The target is a eukaryotic cytochrome b5 heme-binding domain-containing protein, possibly just one domain of it. The starting design is a 70-residue minibinder with three helices and a loop ahead of the third. The model finds no convincing way to seat it on the target, so it begins without dependable contacts. All structures and outcomes here come from a structural model, so treat them as plausible predictions that no experiment has checked.

Target sequence: MERRLGAVELSKYNGRDEAPIYISVKGVVYDCSAAAEFYGPGASYHVFAGKEVSRCLAKMLISDEEANAGWCNLTEEHREALDEWSAKYNEKYPVVGRFLPDDQFEERGAAMEP

Starting design: SKEDEEEYLFIFKKAVKAIAFLMRRKGYSEEKIEKVKNLLVRIYIEHGGKYPFLVKSLNDFLNQLLKKVN

Computed backbone of the complex, before any changes:
Amino acid sequence: MERRLGAVELSKYNGRDEAPIYISVKGVVYDCSAAAEFYGPGASYHVFAGKEVSRCLAKMLISDEEANAGWCNLTEEHREALDEWSAKYNEKYPVVGRFLPDDQFEERGAAMEP
Amino acid sequence: SKEDEEEYLFIFKKAVKAIAFLMRRKGYSEEKIEKVKNLLVRIYIEHGGKYPFLVKSLNDFLNQLLKKVN
Repeated sequence: MERRLGAVELSKYNGRDEAPIYISVKGVVYDCSAAAEFYGPGASYHVFAGKEVSRCLAKMLISDEEANAGWCNLTEEHREALDEWSAKYNEKYPVVGRFLPDDQFEERGAAMEP
Repeated sequence: SKEDEEEYLFIFKKAVKAIAFLMRRKGYSEEKIEKVKNLLVRIYIEHGGKYPFLVKSLNDFLNQLLKKVN
């Protein structure tokens, strides 16, 4: 049975207090703990730790506001970038499970700039 | 490490593509886009390939870049 993690549960895995670092891309949760240089506390991309970051990666943004929000309204160019990021994560990091969106996930994303 | 360098290069290439796309949508000439690309290369080299090209606002980043090119 694969693990399903909502935003609250996922947020626990942010590399603080020796927690692992989990990041969700296209709804797949990856264990990125080996990349603490990028995602650990104090690192440049730490804002991604413990979050669903498809929109952020697609748009090349370090944004708490665009995390944990649906990505169905992305432009073709942003979707292509996201697919390349997804392939990179899948190549590099072990899969933990799947992200479980809340009821507002798609609505939040649809209200954001593509 | 070699793996870290490959990751930073991947990020850099994505940033160049993203900025060029934004500039085309805003109507900038290909000449100006090339100047900004060259600046991005310079920033990459000056930071040893470790510059954090993901940003809080791509528009603000572009505006900063444009102030540095002629």

Each candidate is built from the working design, meaning the best one so far, and compared with it. Swap positions always refer to the binder.

## Candidate 1: positions 10 and 53

The swaps are F to V at position 10, in the first helix, and F to W at position 53, in the loop. Neither phenylalanine has a known partner. By the model, this candidate is less likely to bind. It has no settled placement either, so there is no telling whether the smaller helix residue or the bulkier loop residue matters more.

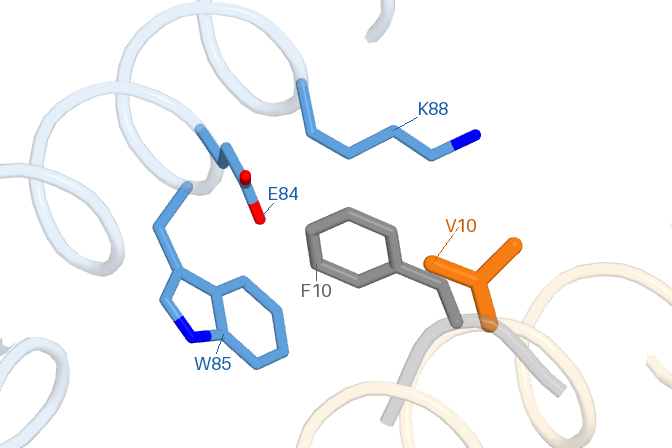
F to V at position 10 with target E84, W85 and K88; in close-ups the old side chain is gray, the new one orange and the target's residues blue. Dashes in these pictures mark polar contacts in a single prediction; some don't hold up in repeat predictions, and the text doesn't count them.

## Candidate 2: position 14

K to Y at position 14 replaces a first-helix lysine that has no dependable contacts. The predicted chance of binding falls, and the placement stays uncertain. Losing the positive charge may matter, but no contacts confirm that.

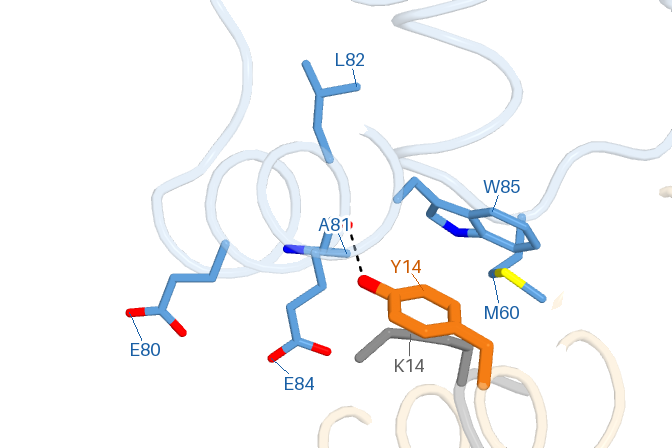
K to Y at position 14, with target residues including M60, A81, E84 and W85.

## Candidate 3: positions 8 and 56

This candidate pairs Y to M at position 8, in the first helix, with K to L at position 56, in the loop. Neither old residue can be assigned a partner. The model rates the pair less likely to bind. With the binder still unplaced, I can't divide the effect between them from this result.

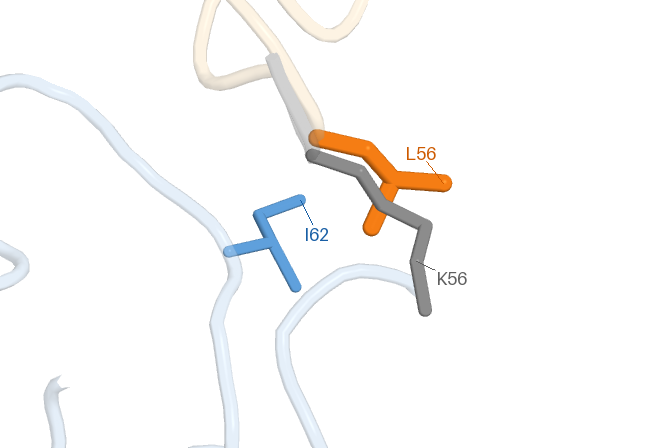
K to L at position 56, with target I62.

## Candidate 4: position 55

V to G at position 55 strips the side chain from a loop residue whose contacts are undefined. Binding becomes less likely in the model, and no clear arrangement emerges. Glycine allows much more backbone motion than valine, so a floppier loop is one possible cause.

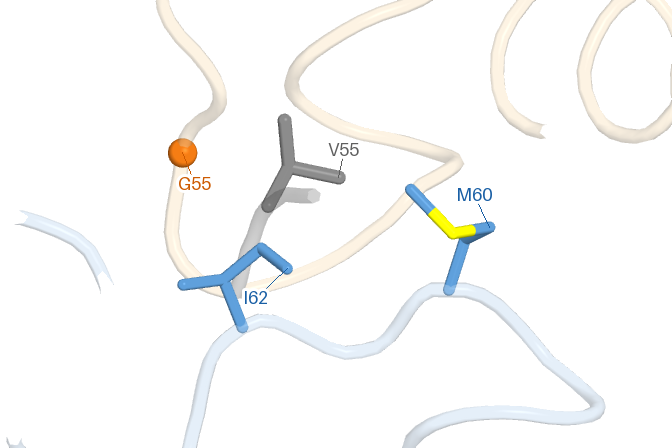
V to G at position 55, with target M60 and I62.

## Candidate 5: positions 14 and 52

Here K to N at position 14 comes with P to Y at position 52, a helix site and a loop site with no established partners. The result is less likely to bind, by the model, and again lacks a trustworthy placement. Removing the charge or the proline's rigidity could each be responsible.

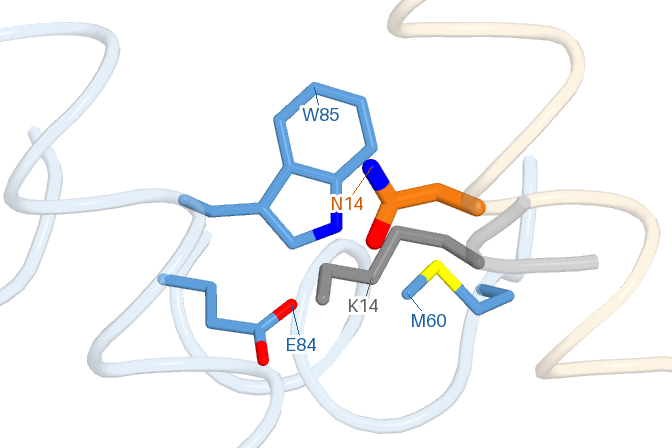
K to N at position 14, with target M60, E84 and W85.

## Candidate 6: position 8

Y to M at position 8 now appears alone, replacing the tyrosine that has no firm contacts. The predicted likelihood of binding is essentially unchanged, so the starting design stays. Methionine does not settle the binder onto the target. Its neutrality suggests that the swap at position 56 accounts for the drop in candidate 3.

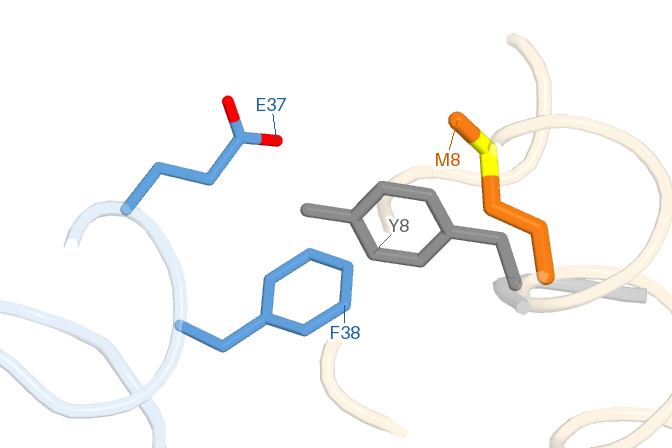
Y to M at position 8, with target E37 and F38.

## Candidate 7: position 8

Y to R at position 8 puts a long, positively charged side chain in place of the same tyrosine. The model finds this candidate far more likely to bind, and it becomes the working design.

The binder now has a well-defined placement, with its first helix and loop against the target. Its R8 forms a salt bridge with target E37 and rests against target F38. Arginine probably suits this spot because it offers both a charged tip for the carboxylate and a hydrocarbon stem for the ring, whereas methionine offers only nonpolar contact.

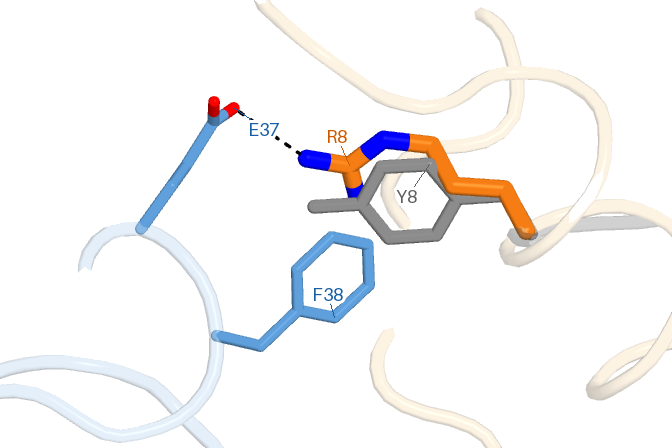
Y to R at position 8, with target E37 and F38.

## Candidate 8: position 55

The swap is V to F at position 55. In the working design, this valine's backbone hydrogen-bonds to the backbone of target M60 and I62. Predicted binding becomes much less likely, and the defined placement is lost. Phenylalanine has the same backbone groups, so I suspect its large ring disturbs the loop geometry that lines them up.

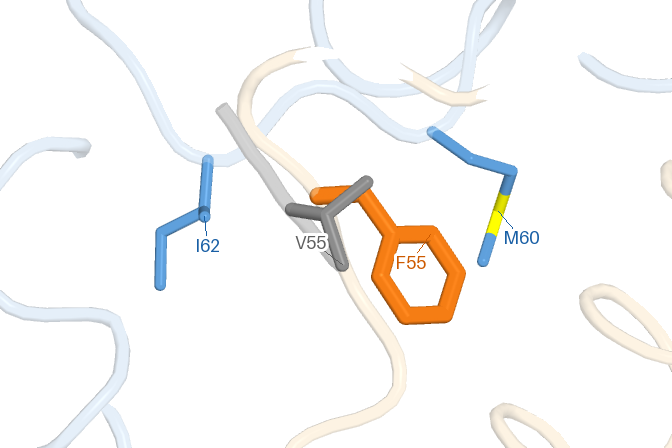
V to F at position 55, with target M60 and I62.

## Candidate 9: position 53

F to R at position 53 changes a loop residue that only grazes target Y45 and M60. This one is far less likely to bind, by the model, which can no longer place the binder reliably. Such light contacts don't explain so large a drop. The phenylalanine may help shape the loop.

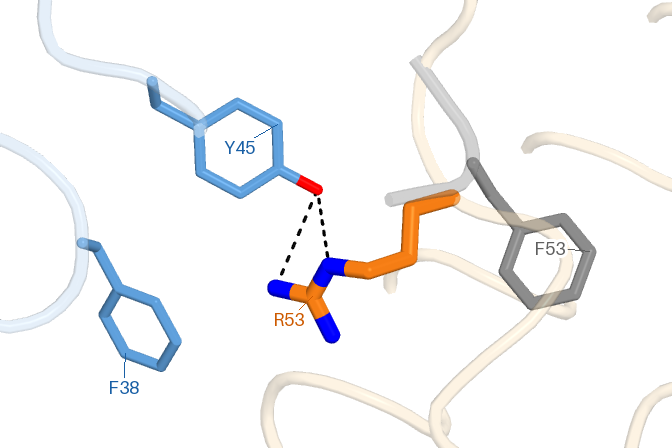
F to R at position 53, with target F38 and Y45.

## Candidate 10: positions 53 and 54

F to L at position 53 comes with L to Q at position 54. While binder F53 sits at the fringe, L54 nestles among target Y45, F48, M60, I62 and W85. The modelled chance of binding drops sharply, and no stable placement remains. A polar amide would be an awkward fit in that hydrophobic pocket, but the swaps come together and either could contribute.

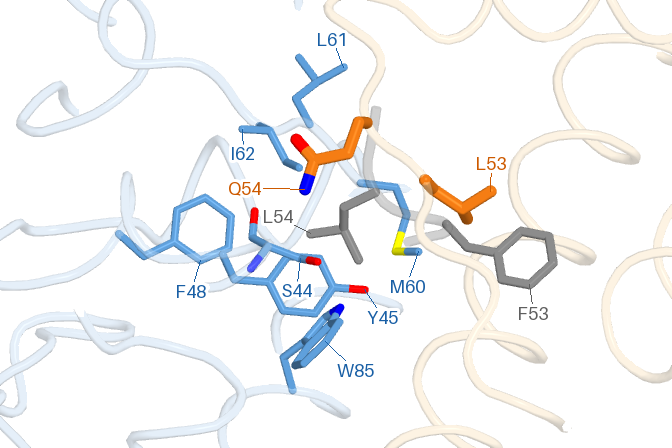
L to Q at position 54 and F to L at position 53, laid onto the earlier design's pose, with target residues including Y45, F48, M60, I62 and W85.

## Candidate 11: position 8

R to I at position 8 replaces the arginine that pairs with target E37 and leans on target F38. By the model, binding is much less likely, and the binder's position turns uncertain again. Isoleucine is hydrophobic but cannot form a salt bridge, which supports the idea that charge matters here.

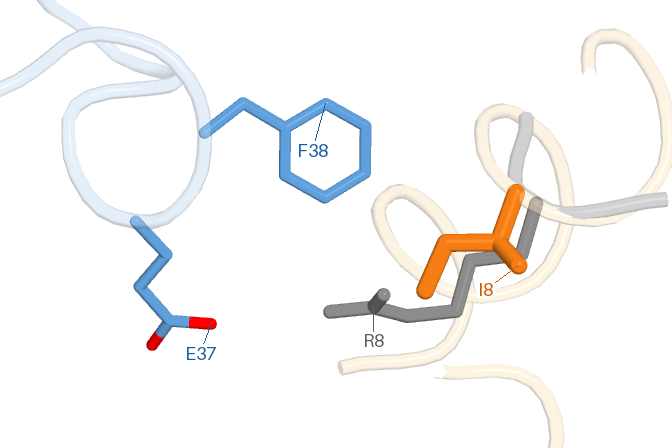
R to I at position 8, with target E37 and F38.

## Candidate 12: position 55

V to S at position 55 puts a small polar residue where the loop backbone pairs with target M60 and I62. The candidate comes out far less likely to bind in the model, with no reliable placement. Since glycine, phenylalanine and serine all lose ground, bulk alone cannot be the issue. Valine's beta-branched shape may hold the backbone extended and ready to pair.

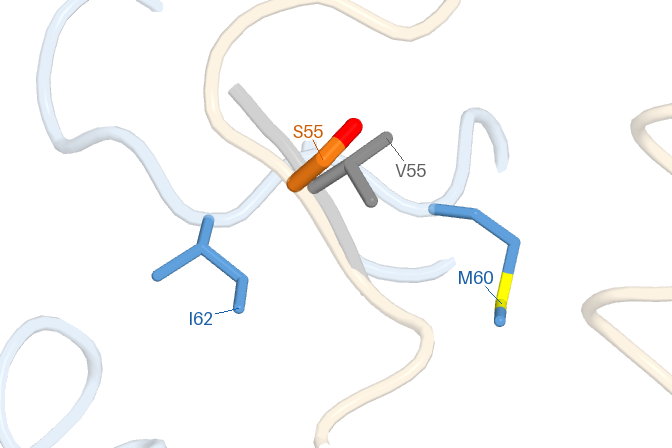
V to S at position 55, with target M60 and I62.

## Candidate 13: position 68

K to R at position 68 is a conservative swap in the third helix, where the lysine makes no lasting contact with the target. The model judges it more likely to bind, and it is carried forward in the working design. The arginine has no consistent target partner either, so the contacts leave this gain unexplained.

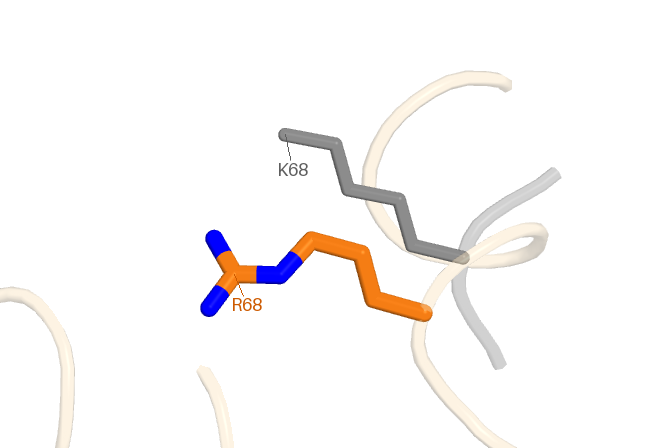
K to R at position 68, with no target residue close enough to be drawn.

## Candidate 14: position 8

R to Y at position 8 restores the original tyrosine at the site of the salt bridge to target E37 and the contact with target F38. The predicted likelihood of binding falls steeply.

This time a placement survives: binder Y8 hydrogen-bonds to E37 and still lies against F38, and binder A18 picks up target M60. However, binder D4 loses its salt bridge to target K92, and binder E7 loses its hydrogen bond to target Y39 and its packing against K92. A neutral hydrogen bond seems a poor substitute for the charge pair.

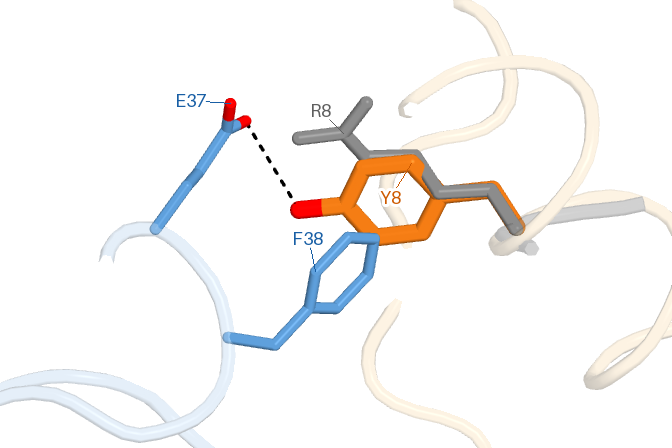
R to Y at position 8, with target E37 and F38.

## Candidate 15: position 10

The swap is F to H at position 10, where the phenylalanine lies against target E84, W85 and K88. Histidine leaves the design far less likely to bind, by the model, and without a clear placement. Its smaller, more polar ring probably covers the tryptophan and the neighboring side-chain stems less well.

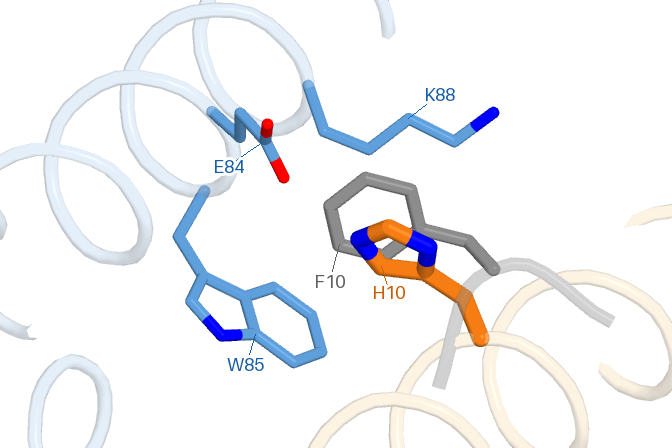
F to H at position 10, with target E84, W85 and K88.

## Candidate 16: position 7

E to M at position 7 replaces a well-connected first-helix residue. The glutamate touches target F38, hydrogen-bonds to target Y39 and Y93, and both packs against and forms a salt bridge with target K92. Binding is more likely in the model, so M7 joins the working design.

The methionine lies against target F38, W85, K88 and K92. The glutamate's polar bonds are gone, as is the salt bridge from binder D4 to K92. Aromatic rings and lysine stems make a fairly greasy surface, and covering it with a flexible nonpolar chain may be worth more than bonds that require partly burying a charge.

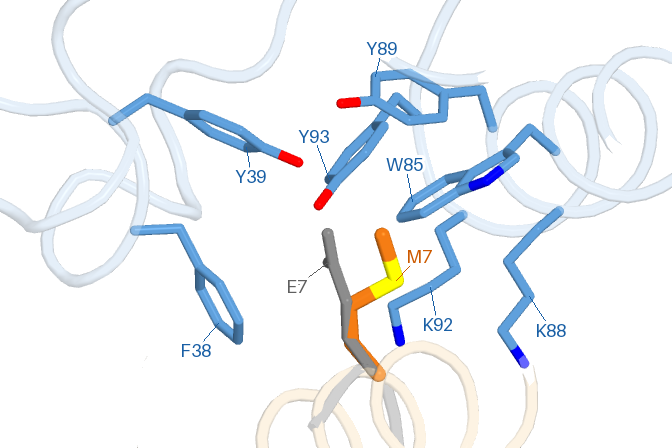
E to M at position 7, with target residues including F38, Y39, W85, K88, K92 and Y93.

## Candidate 17: positions 10 and 55

F to H at position 10 returns, together with V to T at position 55. The old residues supply the packing against target E84, W85 and K88 and the backbone pairing with target M60 and I62, respectively. The model makes this pair less likely to bind.

Binder H10 keeps W85 and K88 but loses E84, while T55 keeps the backbone pairing, as might be expected of another beta-branched residue. Binder M7 and L54 both lose target W85, although M7 gains target Y93 and binder E6 gains a salt bridge to target K92. Poorer coverage of W85 may explain the decline. The working design has changed since candidate 15, so the milder drop doesn't show that threonine helps.

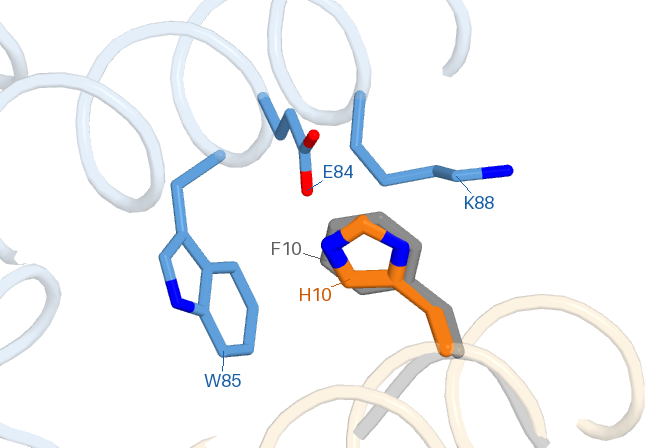
F to H at position 10, with target E84, W85 and K88.

## Candidate 18: positions 4 and 14

The swaps are D to V at position 4 and K to R at position 14, both in the first helix. The aspartate touches target F38 but sits near the like charge of target E37. The lysine lies against target M60, E84 and W85 and forms a salt bridge with E84. Together the swaps make binding more likely, by the model, and both enter the working design.

Binder V4 keeps the F38 contact without the charge repulsion. Binder R14 rests on target M60 and A81 and bridges to both E77 and E84, while binder E6 gains a salt bridge to target K92. Relieving the repulsion and reaching further across the acidic patch are both plausible benefits, and this candidate cannot separate them.

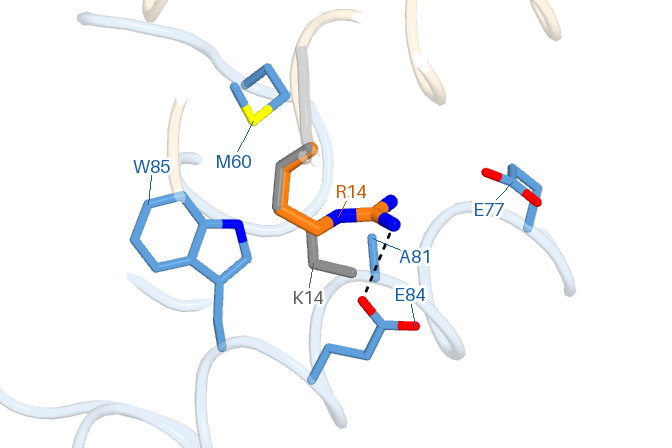
K to R at position 14, with target M60, E77, A81, E84 and W85.

## Candidate 19: positions 7 and 14

M to A at position 7 comes with R to Q at position 14. At this point the methionine covers target F38, K88 and K92, and the arginine touches target M60 and A81 while pairing with E77 and E84. The predicted chance of binding goes down.

Binder A7 reaches only F38. Binder Q14 lies against target M60 and W85 and makes a hydrogen bond to E84 in place of the salt bridges. Binder E6 moves away from both its partner K92 and the like-charged E91 on the target, and binder P52 loses target Y45. Reduced nonpolar coverage and the missing charge could both contribute.

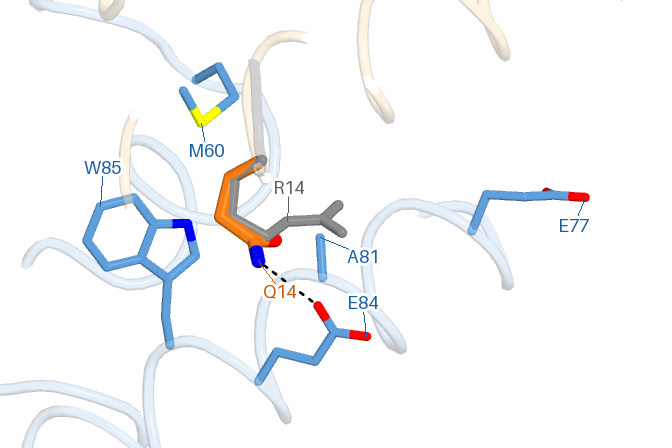
R to Q at position 14, with target M60, E77, A81, E84 and W85.

## The resulting design

The best design overall is candidate 18, which differs from the start by carrying V4, M7, R8, R14 and R68. The model places it confidently and finds it far more likely to bind than the starting design.

Final sequence: SKEVEEMRLFIFKRAVKAIAFLMRRKGYSEEKIEKVKNLLVRIYIEHGGKYPFLVKSLNDFLNQLLKRVN

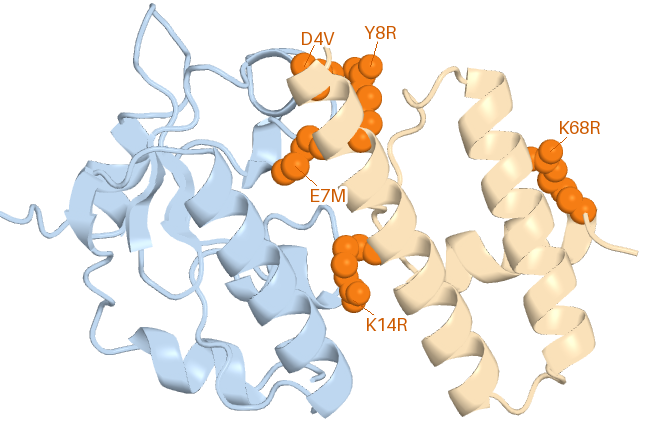
The whole final complex, with the target pale blue, the binder pale orange and the side chains that differ from the start as orange spheres.

## What this target wants

The predictions favor a helix with a nonpolar middle and positive charges on either side. The clearest preference is arginine at binder position 8, facing target E37 and F38. A long positive side chain also appears to suit position 14, opposite target E77 and E84, although arginine there was only tested alongside another swap. Between and beside these, binder V4, M7, F10 and I11 cover a surface formed by target F38, Y45, W85 and the stems of K88 and K92. Flexible methionine is favored at position 7 and phenylalanine at position 10. Binder E6, K17 and F21 add contacts at the edges but are untested.

In the loop, the predictions favor keeping L54 in the hydrophobic pocket around target Y45, F48, M60, I62 and W85, and V55 for backbone pairing with M60 and I62. Binder P52 and F53 flank target Y45, the latter through a backbone hydrogen bond. R68 is favored too, for no reason visible at the interface.

By the model, avoid uncharged residues at positions 8 and 14, histidine at 10, arginine at 53, and glycine, serine or a bulky ring at 55. An acidic residue at position 4 and a polar one at 54 also look unfavorable, though that evidence comes only from paired swaps.